# Designing a minibinder against phage replication protein O

A phenylalanine stands out on the surface of phage replication protein O from Glaesserella parasuis. With a nearby tryptophan, it forms an aromatic patch in a site otherwise rich in lysine and arginine. Every structure and binding outcome described here comes from prediction rather than measurement.

Target sequence: MKCEQHSAKPEKIKSPPMDYQAVADLYNQANQNSGSRLPMVEKINDARRKGIKKLMAELREPSLECAELYFNALFASLRPFHTGENGGWVANFDWAIRPATVLKVREGAL

Starting minibinder, 92 residues: QEASSDARVEEFFRSLDSDEMERLATEFRRILDVLARMIAILERIIERLEAREGRDSRELFRLWGIYQKVDQAYDEVSEDLEDLEEVQAEQQ

In the starting model, the binder's second and third helices surround that phenylalanine, target F81, and helix 3 also meets the tryptophan, W89. Acidic side chains on helix 2 pair with target R79, while those on helix 3 pair with target R98, K50 and K54.

Each candidate is built from and compared with the reference, the best design so far. The starting design is the first reference.

## The charged flanks of the site

What happens with E50K+E86A, which removes a glutamate from each of the binder's contact helices?

Result: Predicted affinity decreases sharply. Binder E50 lies against target N86 in the reference, and binder E86 only grazes target K53; the candidate cannot be placed reliably at all. Making the binder more positive may be unfavorable opposite such a basic surface, but neither swap is tested alone.

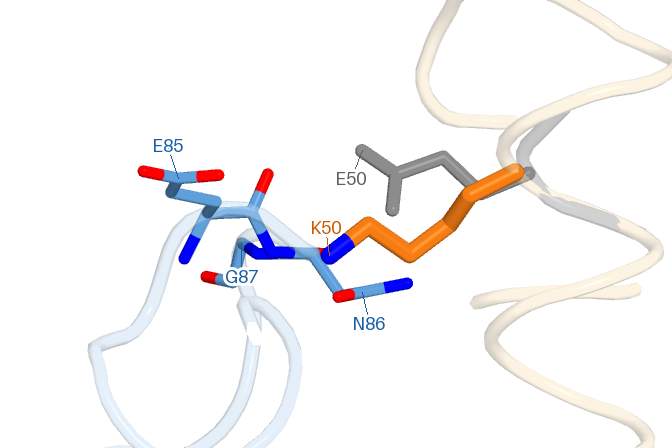
Binder swap E50K is overlaid on the reference pose near target E85, N86 and G87, with the old side chain gray, the new one orange and target residues blue. In every panel, a dashed line is a polar contact in that particular model; the description keeps to bonds found in a majority of the models.

How does the binder fare with E82Q, an acid exchanged for its amide on helix 3?

Result: This single swap is predicted to weaken binding greatly. Binder E82 rests against target K50 and K54 and forms a salt bridge with K54, whereas the glutamine version finds no dependable pose. Glutamine keeps the shape but lacks the charge, which suggests that the starting design relies on negative charge near these lysines.

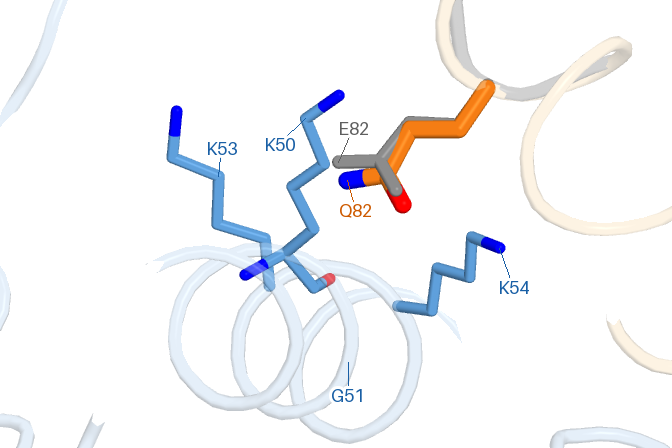
Binder swap E82Q is shown on the reference pose beside target K50, K53 and K54.

What is the effect of I39V+E43D+E47L, all on the binder's helix 2?

Result: The modelled interface deteriorates severely, leaving no trustworthy pose. In the reference, binder E43 and E47 both pair with target R79 and lean on F81, while binder I39 just brushes target R98. Aspartate has a shorter reach and leucine has no charge, so a poorer grip on R79 is a plausible cause.

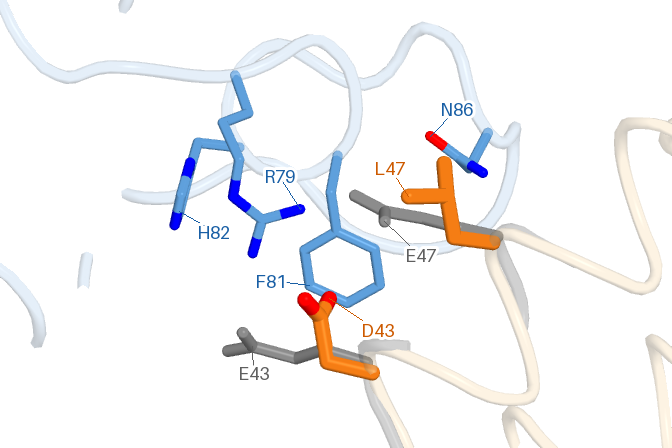
Binder swaps E43D and E47L appear on the reference pose with target R79, F81 and H82.

Does R44Y+E79L, which replaces a charged residue on each contact helix, change predicted binding?

Result: The pair is predicted to be strongly deleterious. Binder R44 sits against the like-charged target R79, and binder E79 forms a salt bridge with target K50. The candidate has no reliable placement, so any relief from repulsion seems outweighed by the missing acid, the new tyrosine ring, or both.

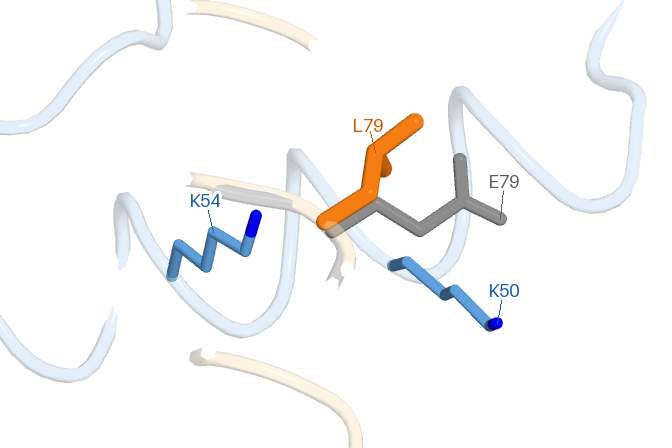
Binder swap E79L is overlaid on the reference pose near target K50 and K54.

## The aromatic patch and its surroundings

What follows from E43Q+Y67F+D71N, a set of conservative swaps across binder helices 2 and 3?

Result: The modelled interface improves, and this candidate becomes the reference. Binder Q43 stays against target F81 but gives up the salt bridge to R79. Binder F67 meets target F81 and W89 as the tyrosine did. Binder N71 trades a salt bridge with target R98 for a hydrogen bond and now also lies against W89.

The pose shifts as well. Binder R55 moves its hydrogen bond from the backbone of target E85 to N86, and binder E86 gains a salt bridge with target K50. Binder Y74 leaves target A100, and binder S78 loses a backbone hydrogen bond with target K54. Less polar side chains may suit the aromatic patch because they are easier to strip of water, though no single swap can take the credit.

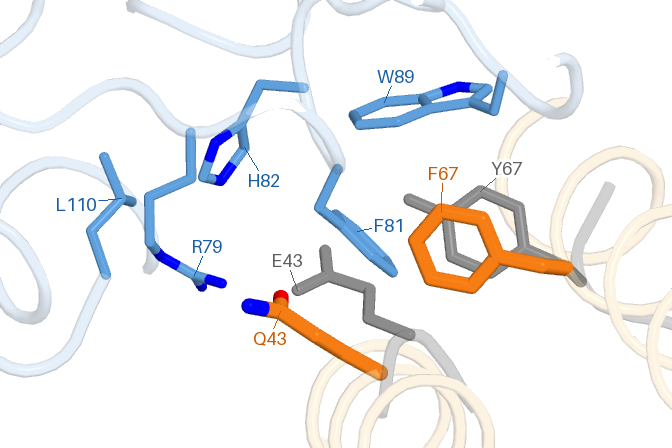
Binder swaps E43Q and Y67F are shown with target R79, F81 and W89.

What if tyrosine returns to helix 3 as part of F67Y+L81I+E82K?

Result: The modelled interaction gets much weaker, and no convincing pose emerges. In the reference, binder F67 touches target F81 and W89, binder L81 has no steady partner, and binder E82 lies against target K50. Since the starting design accommodates Y67, the lysine placed beside a target lysine is the likelier culprit.

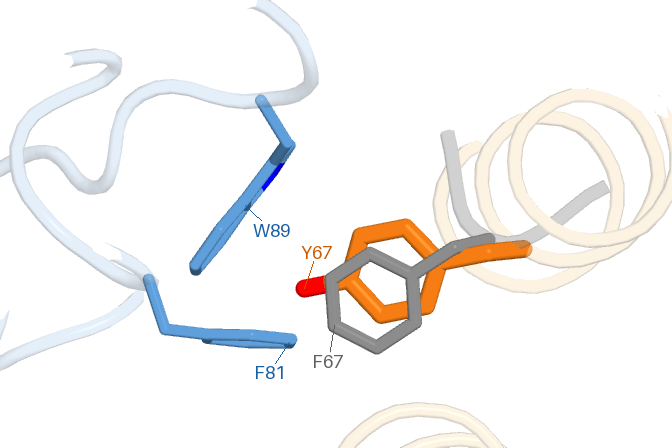
Binder swap F67Y is drawn on the reference pose against target F81 and W89.

How does A36R+R55G+E86R fare, adding arginines to the binder's helices and removing one from the loop between them?

Result: Predicted affinity decreases steeply, with no credible complex to inspect. Beforehand, binder A36 skims target A100, binder R55 hydrogen-bonds to target N86, and binder E86 pairs with target K50 while lying near the acidic target D46. Glycine cannot supply the side-chain hydrogen bond, and the new arginines may crowd or repel the target.

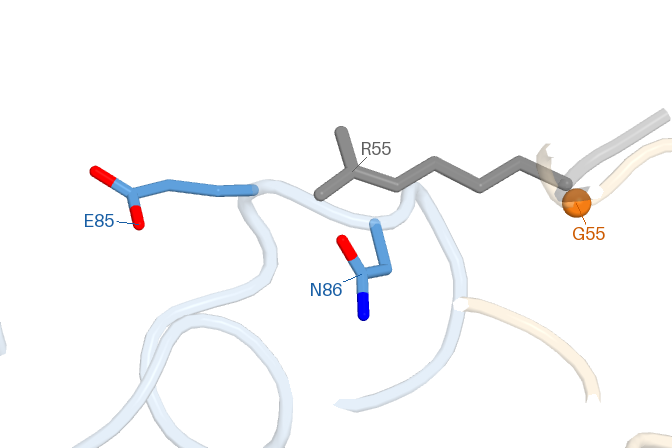
Binder swap R55G appears on the reference pose next to target E85 and N86.

What comes of Y74D+L81Y, which in effect moves a tyrosine along the binder's helix 3?

Result: These swaps are predicted to weaken binding by a wide margin. Binder Y74 lies against target R98 in the reference, whereas L81 makes no lasting contact. Aspartate might seem a natural partner for arginine, yet the candidate has no dependable pose. The ring's broad surface may matter more than charge at 74, or a tyrosine may fit poorly at 81.

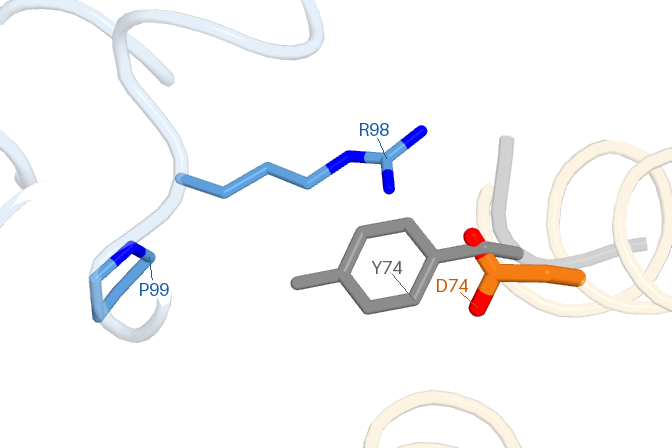
Binder swap Y74D is overlaid on the reference pose beside target R98 and P99.

How does the binder respond to Y74Q+E82W on the same helix?

Result: The modelled interface deteriorates greatly. The binder adopts a different pose, in which Q74 hydrogen-bonds to target K104 instead of resting on R98, and W82 lies against target K54 and P99 instead of K50. Both candidates lacking Y74 fare badly, which suggests a role for its ring, although each carries another swap.

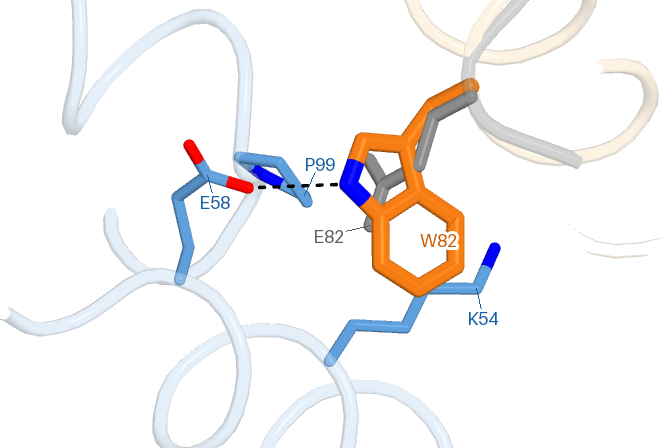
Binder swap E82W is shown near target K54, E58 and P99, with the old binder laid onto the new pose.

What does I46W+R55Q do, with one swap on the binder's helix 2 and one in the following loop?

Result: The combination is predicted to be highly deleterious. Binder I46 sits against target F81 in the reference and binder R55 hydrogen-bonds to target N86, but the candidate cannot be positioned with confidence. Tryptophan may be too bulky beside F81, and glutamine may not reach as far as arginine.

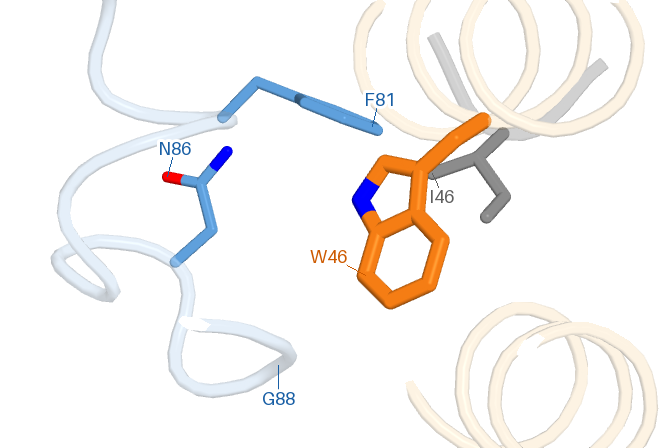
Binder swap I46W is drawn on the reference pose with target F81, N86 and G88.

## The rim along helix 2

What is the outcome of A36T, which puts a small, branched polar side chain on the binder's helix 2?

Result: Predicted affinity increases, and T36 is carried into the new reference. Like the alanine before it, the threonine only grazes target A100, so the contacts do not explain the gain.

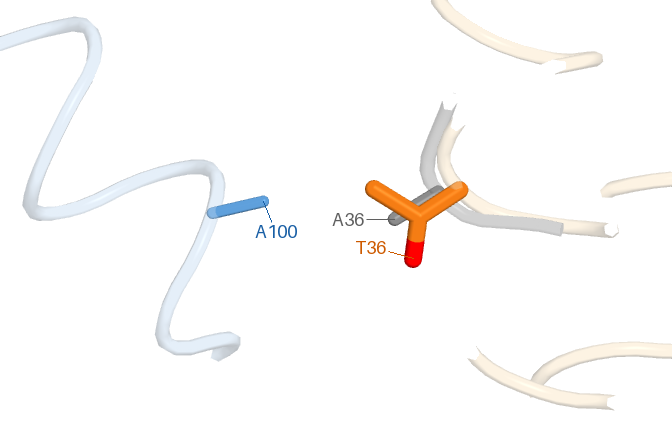
Binder swap A36T is shown beside target A100.

What happens when A40D+E50L adds an acid at one point on helix 2 and removes one further along?

Result: The modelled interaction gets stronger, and both swaps join the reference. Binder A40 has no steady contact, but D40 forms a salt bridge with target K104. Binder L50 rests against target N86, replacing the hydrogen bond made by E50. Elsewhere, binder R55 returns its hydrogen bond from target N86 to the backbone of target E85, and the binder's own E85 gains a salt bridge with target K54. The added charge pairing offers a reasonable explanation, though the leucine may contribute too.

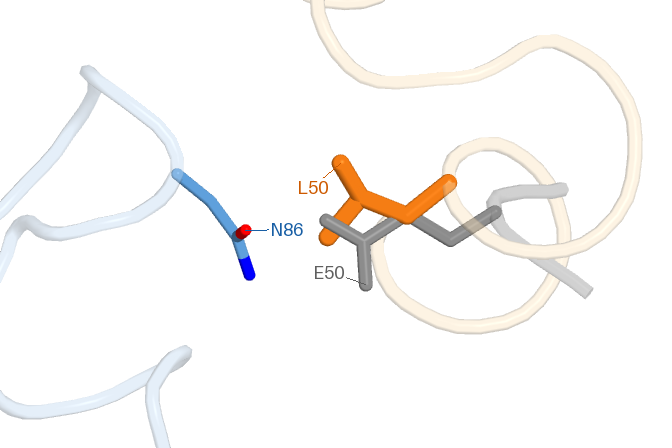
Binder swap E50L is shown with target N86.

## The target's glycine-rich loop and the basic side chains

How does G54T+W64Q+E86T, spanning the binder's loop and helix 3, compare with the reference?

Result: The modelled interface deteriorates. Binder W64 spans target F81, G88 and W89, whereas Q64 reaches only G88. Binder T86 loses the salt bridge that E86 makes with target K53 in this reference, and binder position 54 has no steady contact either way. Binder R55 also lets go of target E85 and N86. Lost aromatic packing and lost charge pairing could both contribute.

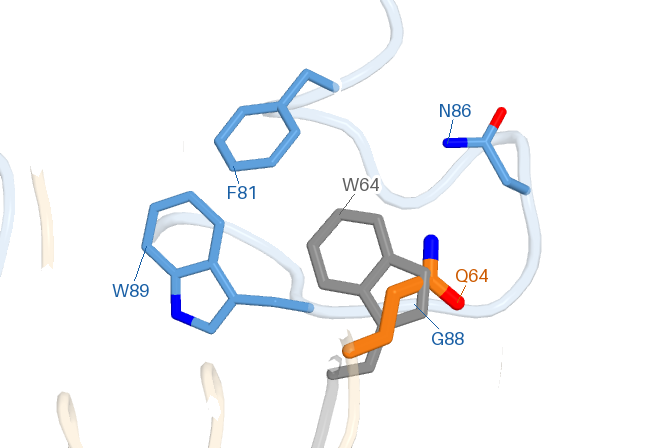
Binder swap W64Q appears among target F81, N86, G88 and W89.

What about the same glutamine in different company, as L50V+W64Q+Q68K?

Result: This candidate is predicted to weaken binding. Binder Q64 lies along target G87 and G88 and hydrogen-bonds to the G87 backbone, but the tryptophan's contacts with F81 and W89 are gone. Binder V50 still meets target N86, K68 only brushes target W89, and R55 adds contact with target E85. Since both W64Q candidates decline, a polar side chain is probably a poor substitute for the large ring.

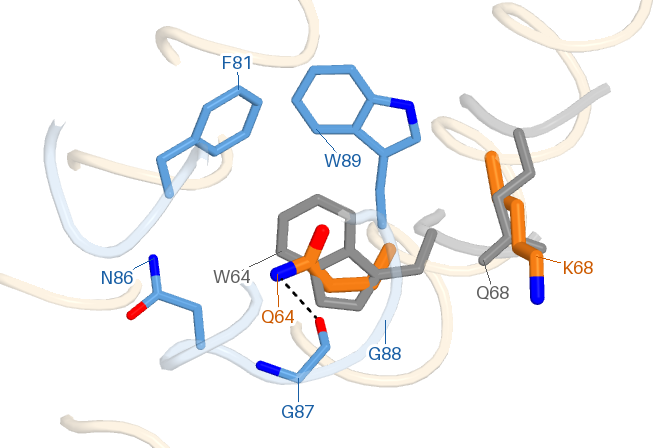
Binder swaps W64Q and Q68K are shown with target F81, G87, G88 and W89.

What is the effect of trimming two binder side chains to alanine with S18A+E82A?

Result: The pair is predicted to be neutral, so the reference stands. Binder position 18 makes no steady target contact before or after. Binder A82 still touches target K50 but loses the packing and salt bridge with K54. This contrasts with E82Q in the starting design. One possible reason is that binder E85 now also pairs with target K54, making the charge at 82 less necessary, although alanine and glutamine are never compared in the same background.

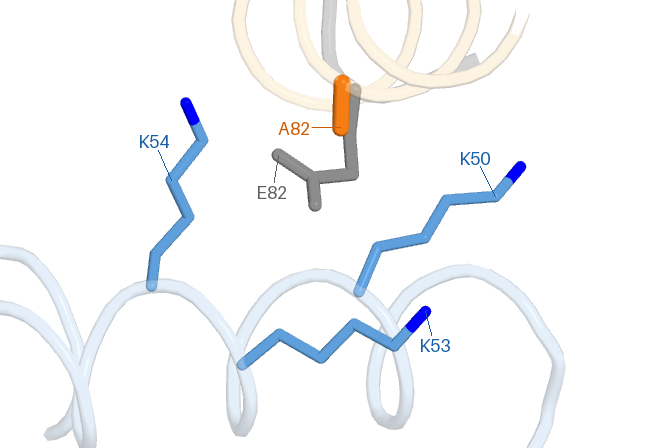
Binder swap E82A is drawn near target K50, K53 and K54.

What does Q68K do on its own in the binder's helix 3?

Result: Predicted affinity is about unchanged, and the swap is not kept. Binder Q68 skims target G88 and W89, while K68 settles against both and hydrogen-bonds to the G88 backbone. Binder E79 gains packing against target K50, and binder E82 and E86 gain salt bridges with target K53 and R49, respectively. However, binder N71 loses contact with target W89. Added contacts need not yield a better prediction.

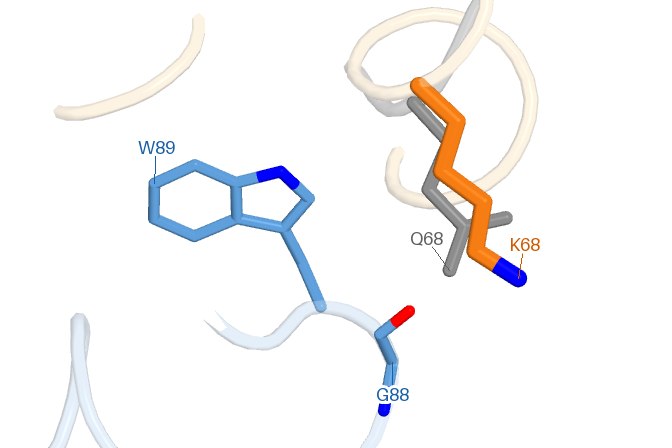
Binder swap Q68K is shown beside target G88 and W89.

How does E47Y+Q68Y fare, with a new tyrosine on each contact helix?

Result: The modelled interaction gets far weaker. Binder Y47 still lies against target F81 but cannot make the glutamate's salt bridge with R79, and binder Y68 hardly reaches target W89. New contacts from binder D6 and E79 to target K50 do not compensate. With glutamine already at 43, the swap at 47 removes the remaining acidic partner of target R79, a likely though unisolated cause.

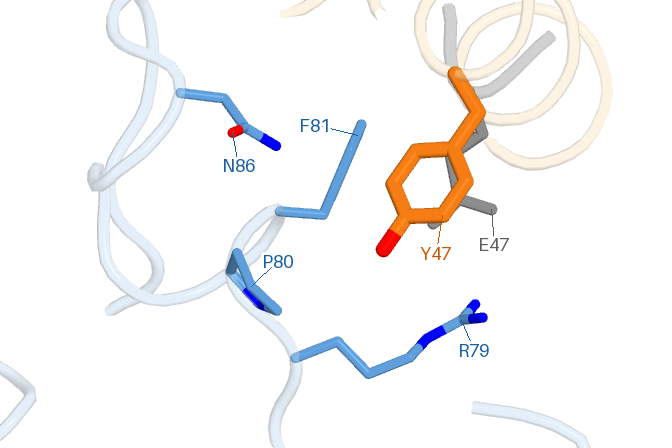
Binder swap E47Y appears with target R79, P80, F81 and N86.

## The interface as a whole

The best design is the reference established by A40D+E50L, which altogether carries A36T+A40D+E43Q+E50L+Y67F+D71N. Its interface is modelled with confidence, and its predicted binding is far stronger than that of the starting design.

Final sequence: QEASSDARVEEFFRSLDSDEMERLATEFRRILDVLTRMIDILQRIIERLLAREGRDSRELFRLWGIFQKVNQAYDEVSEDLEDLEEVQAEQQ

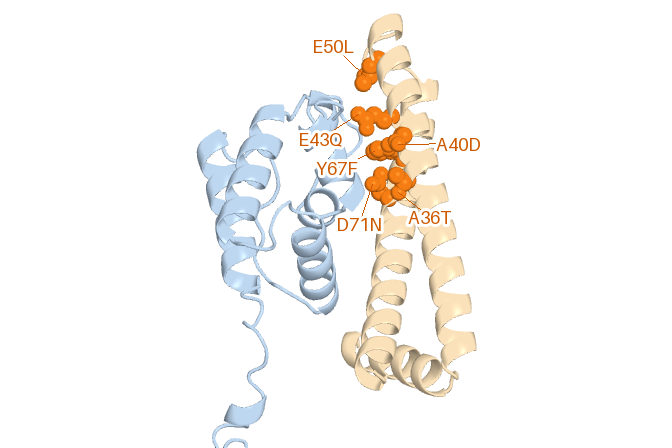
The whole final complex is shown with the target pale blue, the binder pale orange and side chains that differ from the start as orange spheres.

The predictions favor a largely uncharged center over target F81 and W89. The binder supplies it with a large aromatic ring at 64, phenylalanine at 67, isoleucine at 46 and neutral amides at 43 and 71. Beside this center, binder L50 and R55 meet the target loop around N86, and the ring of binder Y74 rests against target R98. Threonine is preferred to alanine at binder position 36, for reasons the contacts leave open.

Around the center, the predictions favor acids facing the target's basic side chains: binder D40 with target K104, E47 with target R79, D75 with target R98, and the run of E79, E82, D83, E85 and E86 with target K50, K53 and K54. The acid at 82 appears dispensable in the final design, perhaps because its neighbors cover those lysines.

They disfavor positive charge at binder positions 82 and 86, leaving target R79 without an acidic partner, exchanging the rings of binder W64 or Y74 for smaller polar groups, and extra bulk at binder position 46. Most of these preferences are inferred from swaps made together, so they are firmer as a pattern than as rules for single residues.